The target is outer membrane protein assembly factor BamE from Microcystis: MREEILGELKLDLSAQQVIQLLGNPTQKGQVEFWAGDALYHQYWYYPNQGITLSMASETEKGQQNIAFIKLVSPSTLPTKRGITIGSSIEEVSLAYAKEKDQEMSIPDQTFVAGSIYGGLIFTFDQGRVIEIFLGAAAE

The starting antibody Fv, numbered sequentially along each of its heavy (HC) and light (LC) chains, is: VH: QITLKESGPTLVKPTQTLTLTCTVSGFSLTNFAVNWIRQPPGKALEWLGVIFLKGNKNYNAAFMSRLTITKDNSKNQVVLTMNNMDPVDTATYYCARPTLPVGRQYFAYWGQGTLVTVSS VL: DIQMTQSPSSLSASVGDRVTITCKASQDIINFVAWYQQKPGKAPKLLIYDASRRQTGVPDRFSGSGYGTDFTFTISSLQPEDIATYFCQQYETESVTFGQGTKLEIK

Modelled complex:
């Protein structure tokens, strides 16, 4: 799961690489220190592509890298195994059966592939994927 | 099934220390943060603080001088300790889990809450 | 701290009415707003997140909108079971804050 990709996006891409792939975000949030992982975080928000990134750095003005990626409609970016927004529960289950976290997954609501420490979380509504989250859950 | 449940005293006297325990089920404290939130009768919710997976904490600045949050992962318990209670601290106290394991904190999972009355 | 100013503080409406509640943030919070329903004696229930996205299992009559500082929560056709207090919450910062609530009553 640590090698998972959403389209061309993956964890730890630099801010420069993100701008090269997606251009500038529509809006950047405030740079804020997060006690959870002791890093500075700033949201980069791409509403027209359905993408939200958290960009993390070790110092307030330091080099930023992707800490997590959230996809919602209208994103069409696929996971490495071809799951997109709008995929069915059955497609997710087939693609990620071996990686399913049984304890953290909730029937008809969420499917955790790998672990929340470095995996995918799929959120469902009416049997379809409405959100894809890629990131480390360890804060 | 994800559950959180607050337990502890329902009546404390002014100046006493409040200790509340949140017992969780259906998820691991190594995987999600747990927050404490209170609501004075008829008033807004107030966020008190959070304890993260690795034990790092963040407290609301208004309470940080008298607030401690700790946890025991093996017992599925998160403990709130608040010193020097005052009648204005009368509130229903909730523990809550964020919807997502990382990122911004909005809460799909709440305990039922416990009313703590501070009165002489 | 980011202040969330909610209005109105209370309102009465009839079954079938469209109900609108607003929150104003003291600074730009992008779309990081959640809305909760709280019935008497109960914990809050999450209805809307990211300003406009319904939580799983929430009826279509509940919706949200807004960006930046001005946010709106709407019940398109009020039902009897919708009697509750409704709260907004910002989560652009790790230290979250809540609106003071709107008490909704049925006439």
């Amino acid at each position: 799961m640590r090698e998972e990709i959403l389209g061309e996006l993956k964890l730890d891409l630099s801010a420069q690489q993100v701008i090269q792939l997606l251009g500038n975000p529509t809006q950047k949030g405030q740079v804020e220190f997060w006690a959870g992982d002791a890093l500075y975080h700033q949201y980069w928000y791409y509403p027209n592509q359905g993408i939200t990134l958290s960009m993390a750095s070790e110092t307030e003005k330091g080099q930023q890298n992707i800490a997590f990626i959230k996809l919602v409609s209208p994103s069409t970016l696929p996971t490495k195994r071809g799951i997109t927004i709008g995929s069915s529960i059955e497609e997710v289950s087939l693609a990620y059966a071996k990686e399913k976290d049984q304890e953290m997954s909730i029937p008809d609501q969420t499917f955790v592939a790998g672990s929340i420490y470095g995996g995918l979380i799929f959120t469902f509504d009416q049997g379809r994927v409405i959100e894809i989250f890629l990131g480390a859950a360890a804060e | 099934q994800i559950t959180l449940k607050e337990s502890g005293p329902t009546l404390v006297k002014p100046t006493q220390t409040l200790t509340l325990t949140c017992t969780v089920s259906g998820f691991s404290l190594t995987n999600f943060a747990v927050n404490w939130i209170r609501q004075p009768p008829g008033k807004a919710l107030e966020w008190l603080g959070v304890i993260f997976l690795k034990g790092n904490k963040n407290y609301n600045a208004a309470f940080m001088s008298r607030l401690t949050i700790t946890k025991d992962n093996s017992k599925n318990q998160v403990v709130l300790t608040m010193n020097n209670m005052d009648p204005v601290d009368t509130a229903t106290y909730y523990c809550a889990r964020p919807t997502l394991p990382v990122g911004r904190q909005y809460f799909a999972y709440w305990g039922q809450g416990t009313l703590v009355t501070v009165s002489s | 701290d980011i202040q969330m100013t909610q209005s109105p503080s209370s309102l009465s409406a009839s079954v079938g009415d469209r109900v609108t509640i607003t929150c104003k943030a003291s600074q730009d919070i992008i779309n990081f707003v959640a809305w909760y329903q709280q019935k008497p004696g109960k914990a809050p229930k999450l209805l809307i997140y990211d300003a406009s996205r319904r939580q799983t299992g929430v009826p279509d009559r509940f919706s949200g909108s807004g960006y930046g500082t001005d946010f709106t929560f709407t019940i398109s056709s009020l039902q009897p079971e919708d009697i509750a207090t409704y709260f907004c919450q910002q989560y652009e910062t790790e230290s979250v804050t809540f609106g003071q609530g709107t008490k909704l009553e049925i006439k």

All structures here, and all effects on binding, are computed rather than measured.

Consider LC I30H with LC R53I, a pair predicted to worsen binding greatly. In the starting design, LC I30 rests against target Q27 and Y45, while LC R53 meets target V72 and hydrogen-bonds to the backbone of target I130. Isoleucine's side chain cannot make that bond, and histidine adds polarity to a packing site. Either could matter, but the candidate has no reliable pose to inspect.

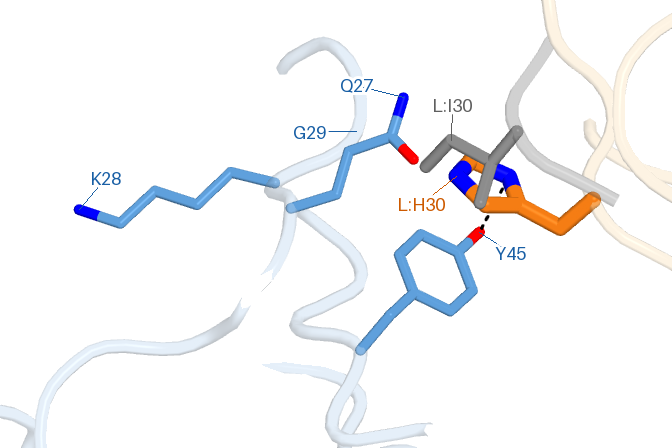
LC I30H, with the old side chain gray, the new one orange, and target Q27, K28, G29 and Y45 blue. In every panel, a dashed line is a polar contact in that particular model; some don't hold up in repeat predictions, and the text doesn't count them.

Judged against the starting design, HC K54N with HC N56T confers much weaker predicted binding. HC K54 only grazes target A138 and E139, but HC N56 hydrogen-bonds to the backbone of target A35. The shorter threonine may not reach it, though the new placement is too uncertain to tell.

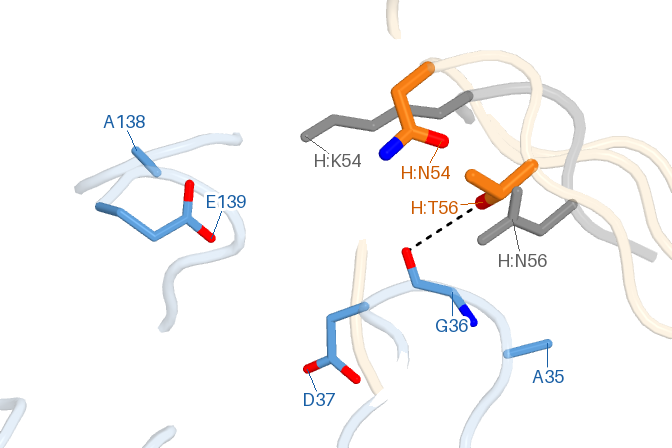
HC N56T and K54N beside target A35, G36, A138 and E139.

Given HC K54H and LC I30M, the model expects diminished binding. The histidine stays peripheral, brushing target G36. The methionine lies along target Q27, K28 and G29, giving up isoleucine's contact with target Y45. Leaving that ring may be costly, although HC N31 also loses its packing against target M104.

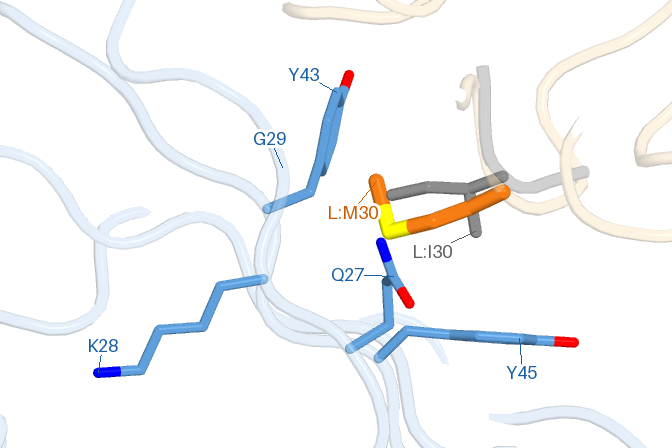
LC I30M beside target Q27, K28, G29 and Y45.

For LC R53M with LC E94I, the prediction is strongly unfavorable. LC M53 touches target I130 but loses arginine's hydrogen bond there and its contact with target V72. LC I94 retains target E32 and W34 but loses glutamate's bond to the backbone of target A35. Nonpolar contact seems a poor substitute for these bonds.

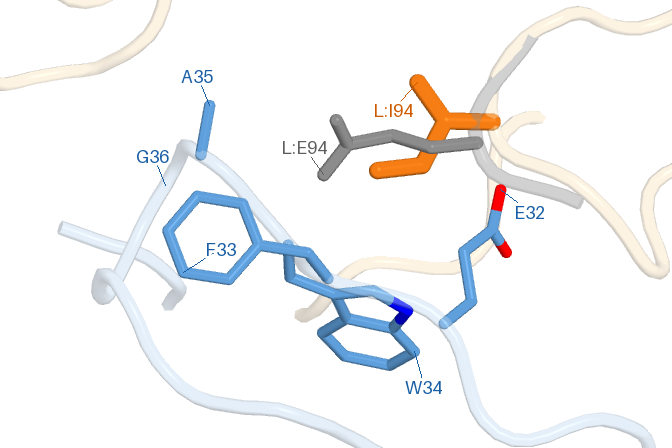
LC E94I beside target E32, W34 and A35.

Consider HC F52L with LC F32S, which greatly worsens modelled binding. HC F52 covers target A35 and G36, and LC F32 leans on target Y43. Removing both rings plausibly sacrifices broad packing surfaces, but no dependable pose emerges to confirm this.

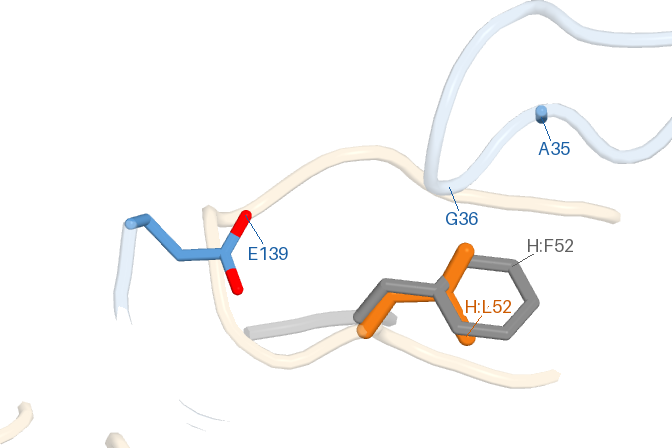
HC F52L beside target A35, G36 and E139.

Against the starting design, HC K57Y with LC E94I confers sharply diminished predicted binding. HC K57 hardly reaches target A35, whereas LC E94 engages target E32, W34 and A35. The new contacts are uncertain, but a second setback involving LC E94I casts suspicion on that edit without isolating it.

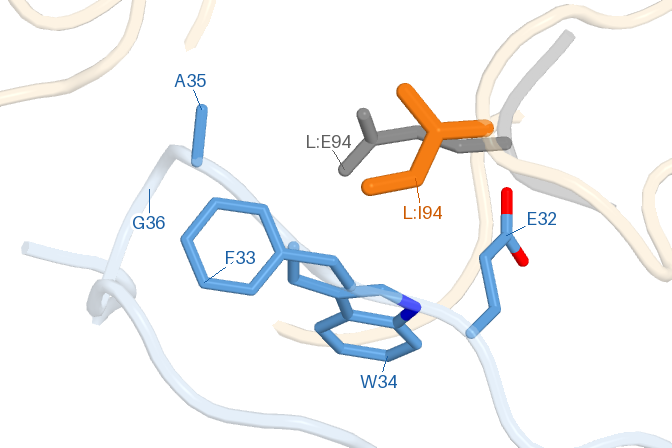
LC E94I with target residues E32 through G36.

Given LC D50W and LC R53E, binding is expected to be far weaker. The first edit removes a salt bridge to target K70. The second replaces the arginine bonded to target I130 with an acid, which target E131 might repel. Without a trustworthy pose, these remain inferences.

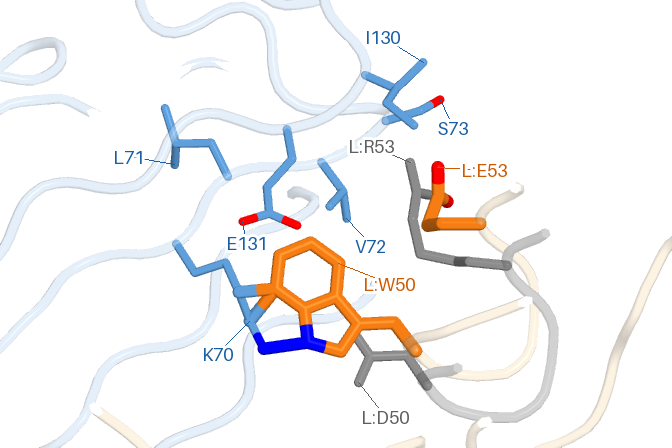
LC D50W and R53E beside target K70, V72, I130 and E131.

For HC V102P with LC E92M, the prediction is favorable. Proline keeps valine's contact with target A137 but not F68 or F133, while neighboring HC P101 shifts from target I116 and I121 onto F133. LC M92 trades a bond to the backbone of target Q30 for packing against target G29 and Y43. The new packing may outweigh the losses, which include LC N31's hydrogen bond to target Y45. Both edits are carried forward.

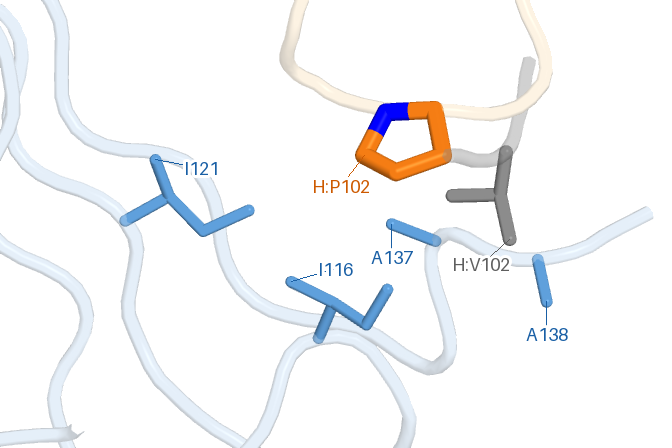
HC V102P, with the old binder laid onto the new pose, beside target I116, I121, A137 and A138.

Consider HC L100H with LC I30L, predicted to bind far more weakly than the best design so far. HC L100 skims target M104, T110 and I116, while histidine skims only T110. LC L30 keeps target Q27 but exchanges Y45 for Y43, suggesting that shape matters here as well as hydrophobicity.

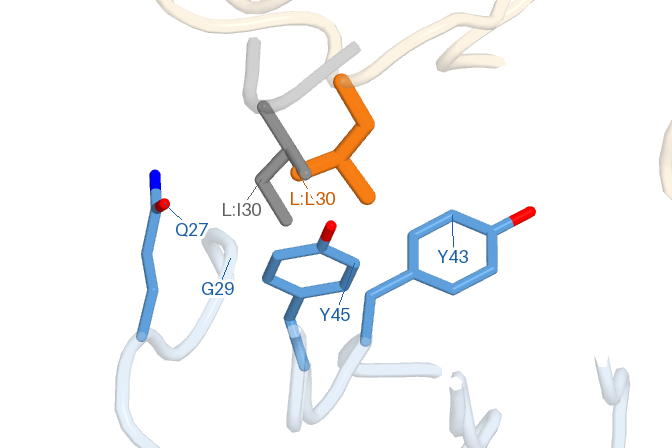
LC I30L beside target Q27, Y43 and Y45.

Judged against the best design so far, HC P102K with LC N31M confers diminished computed binding. Methionine improves contact with target Y45, but lysine meets target A138 instead of A137, and HC P101 loses target F133. Proline's rigidity may help hold its neighbor against that ring.

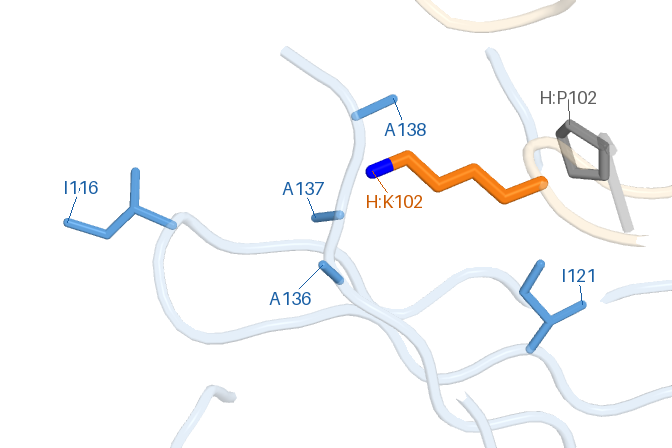
HC P102K beside target A136, A137 and A138.

Given HC N31Y and LC E94F, the model expects weaker binding. Tyrosine keeps target I116 and adds target M104, but the hydrogen bond to target Y117 disappears. Phenylalanine keeps target W34 and bonds through its own backbone to target E32, yet loses glutamate's bonds to the backbone of target A35 and G36. Aromatic bulk apparently does not repay these polar losses.

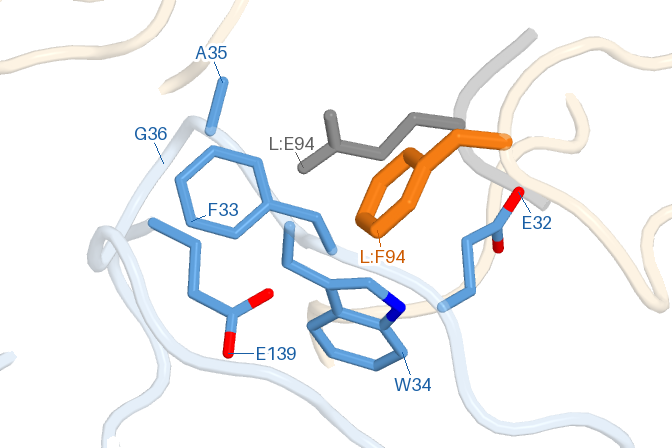
LC E94F beside target E32, W34, A35 and G36.

For HC T30S with the reversion HC P102V, the prediction is unfavorable. Serine gains a backbone hydrogen bond to target Y117, and valine, like proline, touches target A137. LC N31 regains target Y45, while HC P101 returns to target I116 and leaves F133. A decline despite those gains again points toward the F133 contact, although the serine's effect cannot be separated.

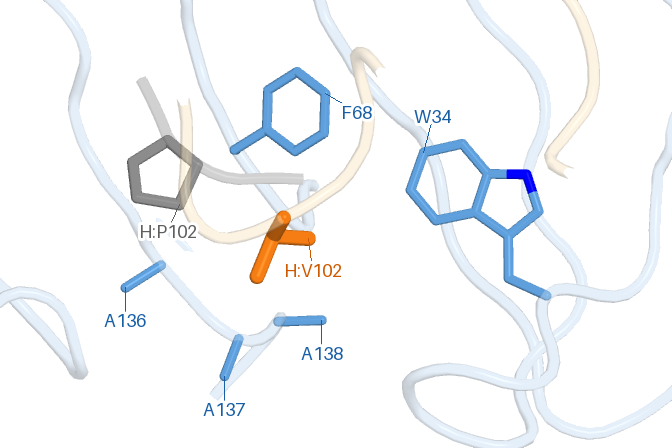
HC P102V, with the old binder laid onto the new pose, beside target W34, F68 and A137.

Consider HC L53I with HC A108D, which improves predicted binding. Isoleucine preserves leucine's packing against target Y117 and A138 and adds target E139, including a hydrogen bond between the two backbones. Its branching may settle the loop favorably. HC position 108 makes no persistent target contact before or after, so contacts cannot explain any contribution from it. Both edits are kept.

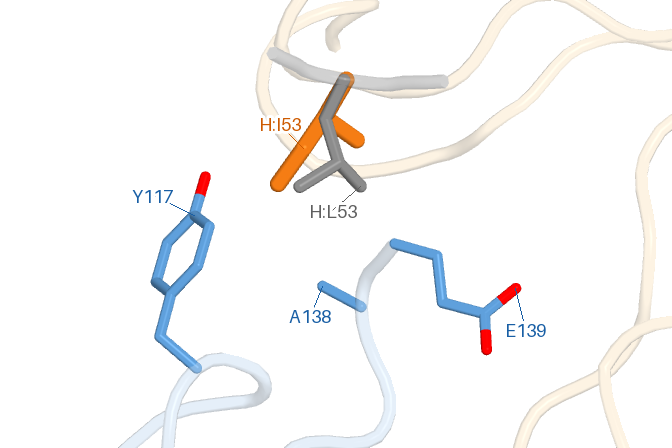
HC L53I beside target Y117, A138 and E139.

Compared with this updated design, HC R104M with LC N31I confers improved modelled binding. HC R104, initially salt-bridged to target E32, by now has no stable partner. Methionine instead nestles against target Y43, F68 and K70, while LC I31 packs against target Y45, which asparagine only grazed. Nonpolar side chains appear to suit this aromatic surface. LC R53 also recovers its bond to target I130, although HC T30 and N31 lose bonds to target Y117. Both edits are carried forward.

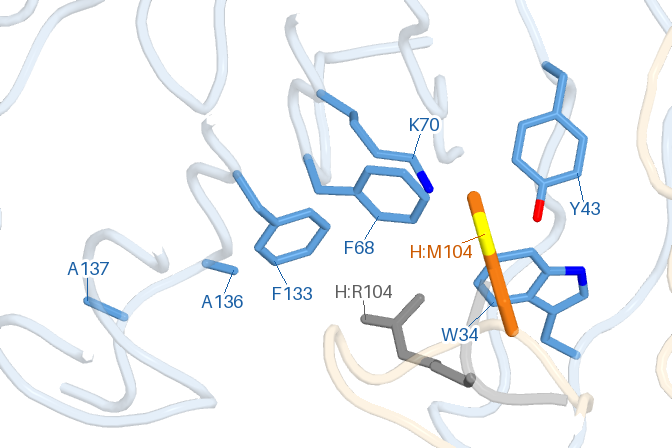
HC R104M beside target Y43, F68 and K70.

Given LC I30H and LC T56S, the model expects much weaker binding than for the best design so far. Histidine keeps target Y45 but loses Q27, and serine replaces packing against target Q109 with a hydrogen bond. Elsewhere, HC M104 leaves target Y43 and LC I31 leaves target Y45, suggesting a disturbance that spreads across the aromatic surface.

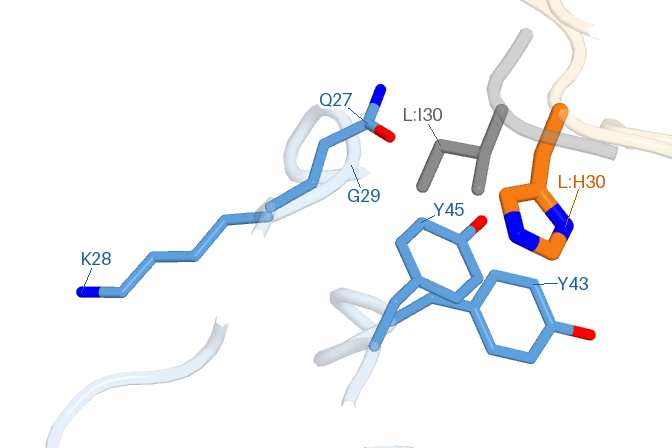
LC I30H beside target Q27, Y43 and Y45.

The best design overall carries HC L53I, V102P, R104M and A108D with LC N31I and E92M. It has a confidently modelled interface and is predicted to bind far better than the start: VH: QITLKESGPTLVKPTQTLTLTCTVSGFSLTNFAVNWIRQPPGKALEWLGVIFIKGNKNYNAAFMSRLTITKDNSKNQVVLTMNNMDPVDTATYYCARPTLPPGMQYFDYWGQGTLVTVSS VL: DIQMTQSPSSLSASVGDRVTITCKASQDIIIFVAWYQQKPGKAPKLLIYDASRRQTGVPDRFSGSGYGTDFTFTISSLQPEDIATYFCQQYMTESVTFGQGTKLEIK

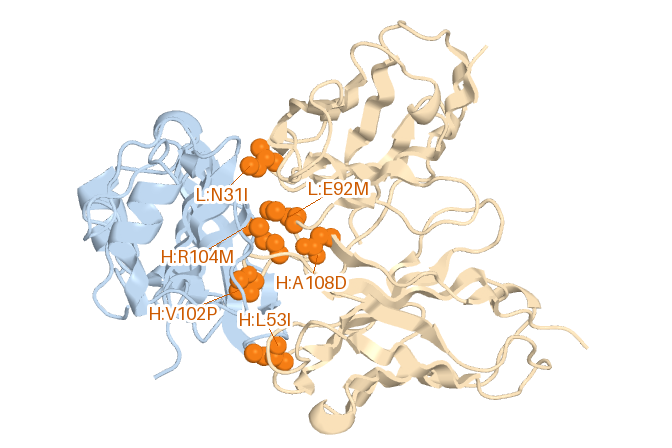
The final complex, with the target pale blue, the binder pale orange, and side chains that differ from the start as orange spheres.

The predictions favor a binder that covers BamE's aromatic residues with well-fitted nonpolar side chains. Methionines at HC 104 and LC 92 join LC F32 around target Y43, isoleucines at LC 30 and 31 meet target Y45, and prolines at HC 101 and 102 lie against target F133. HC I53 meets target Y117, while the ring of HC F52 covers target A35 and G36. Because the edits come in pairs, each residue's share is inferred.

Around this packing, the predictions favor keeping polar anchors: HC N56 and LC E94 for the target backbone around A35, LC D50 for target K70, and LC R53 for target I130 and E131. They argue against trading those anchors for hydrophobic bulk, removing the rings at HC 52 and LC 32 together, or giving up HC P102. LC I30 also appears best retained, since every candidate with histidine, methionine or leucine there is predicted to bind more weakly.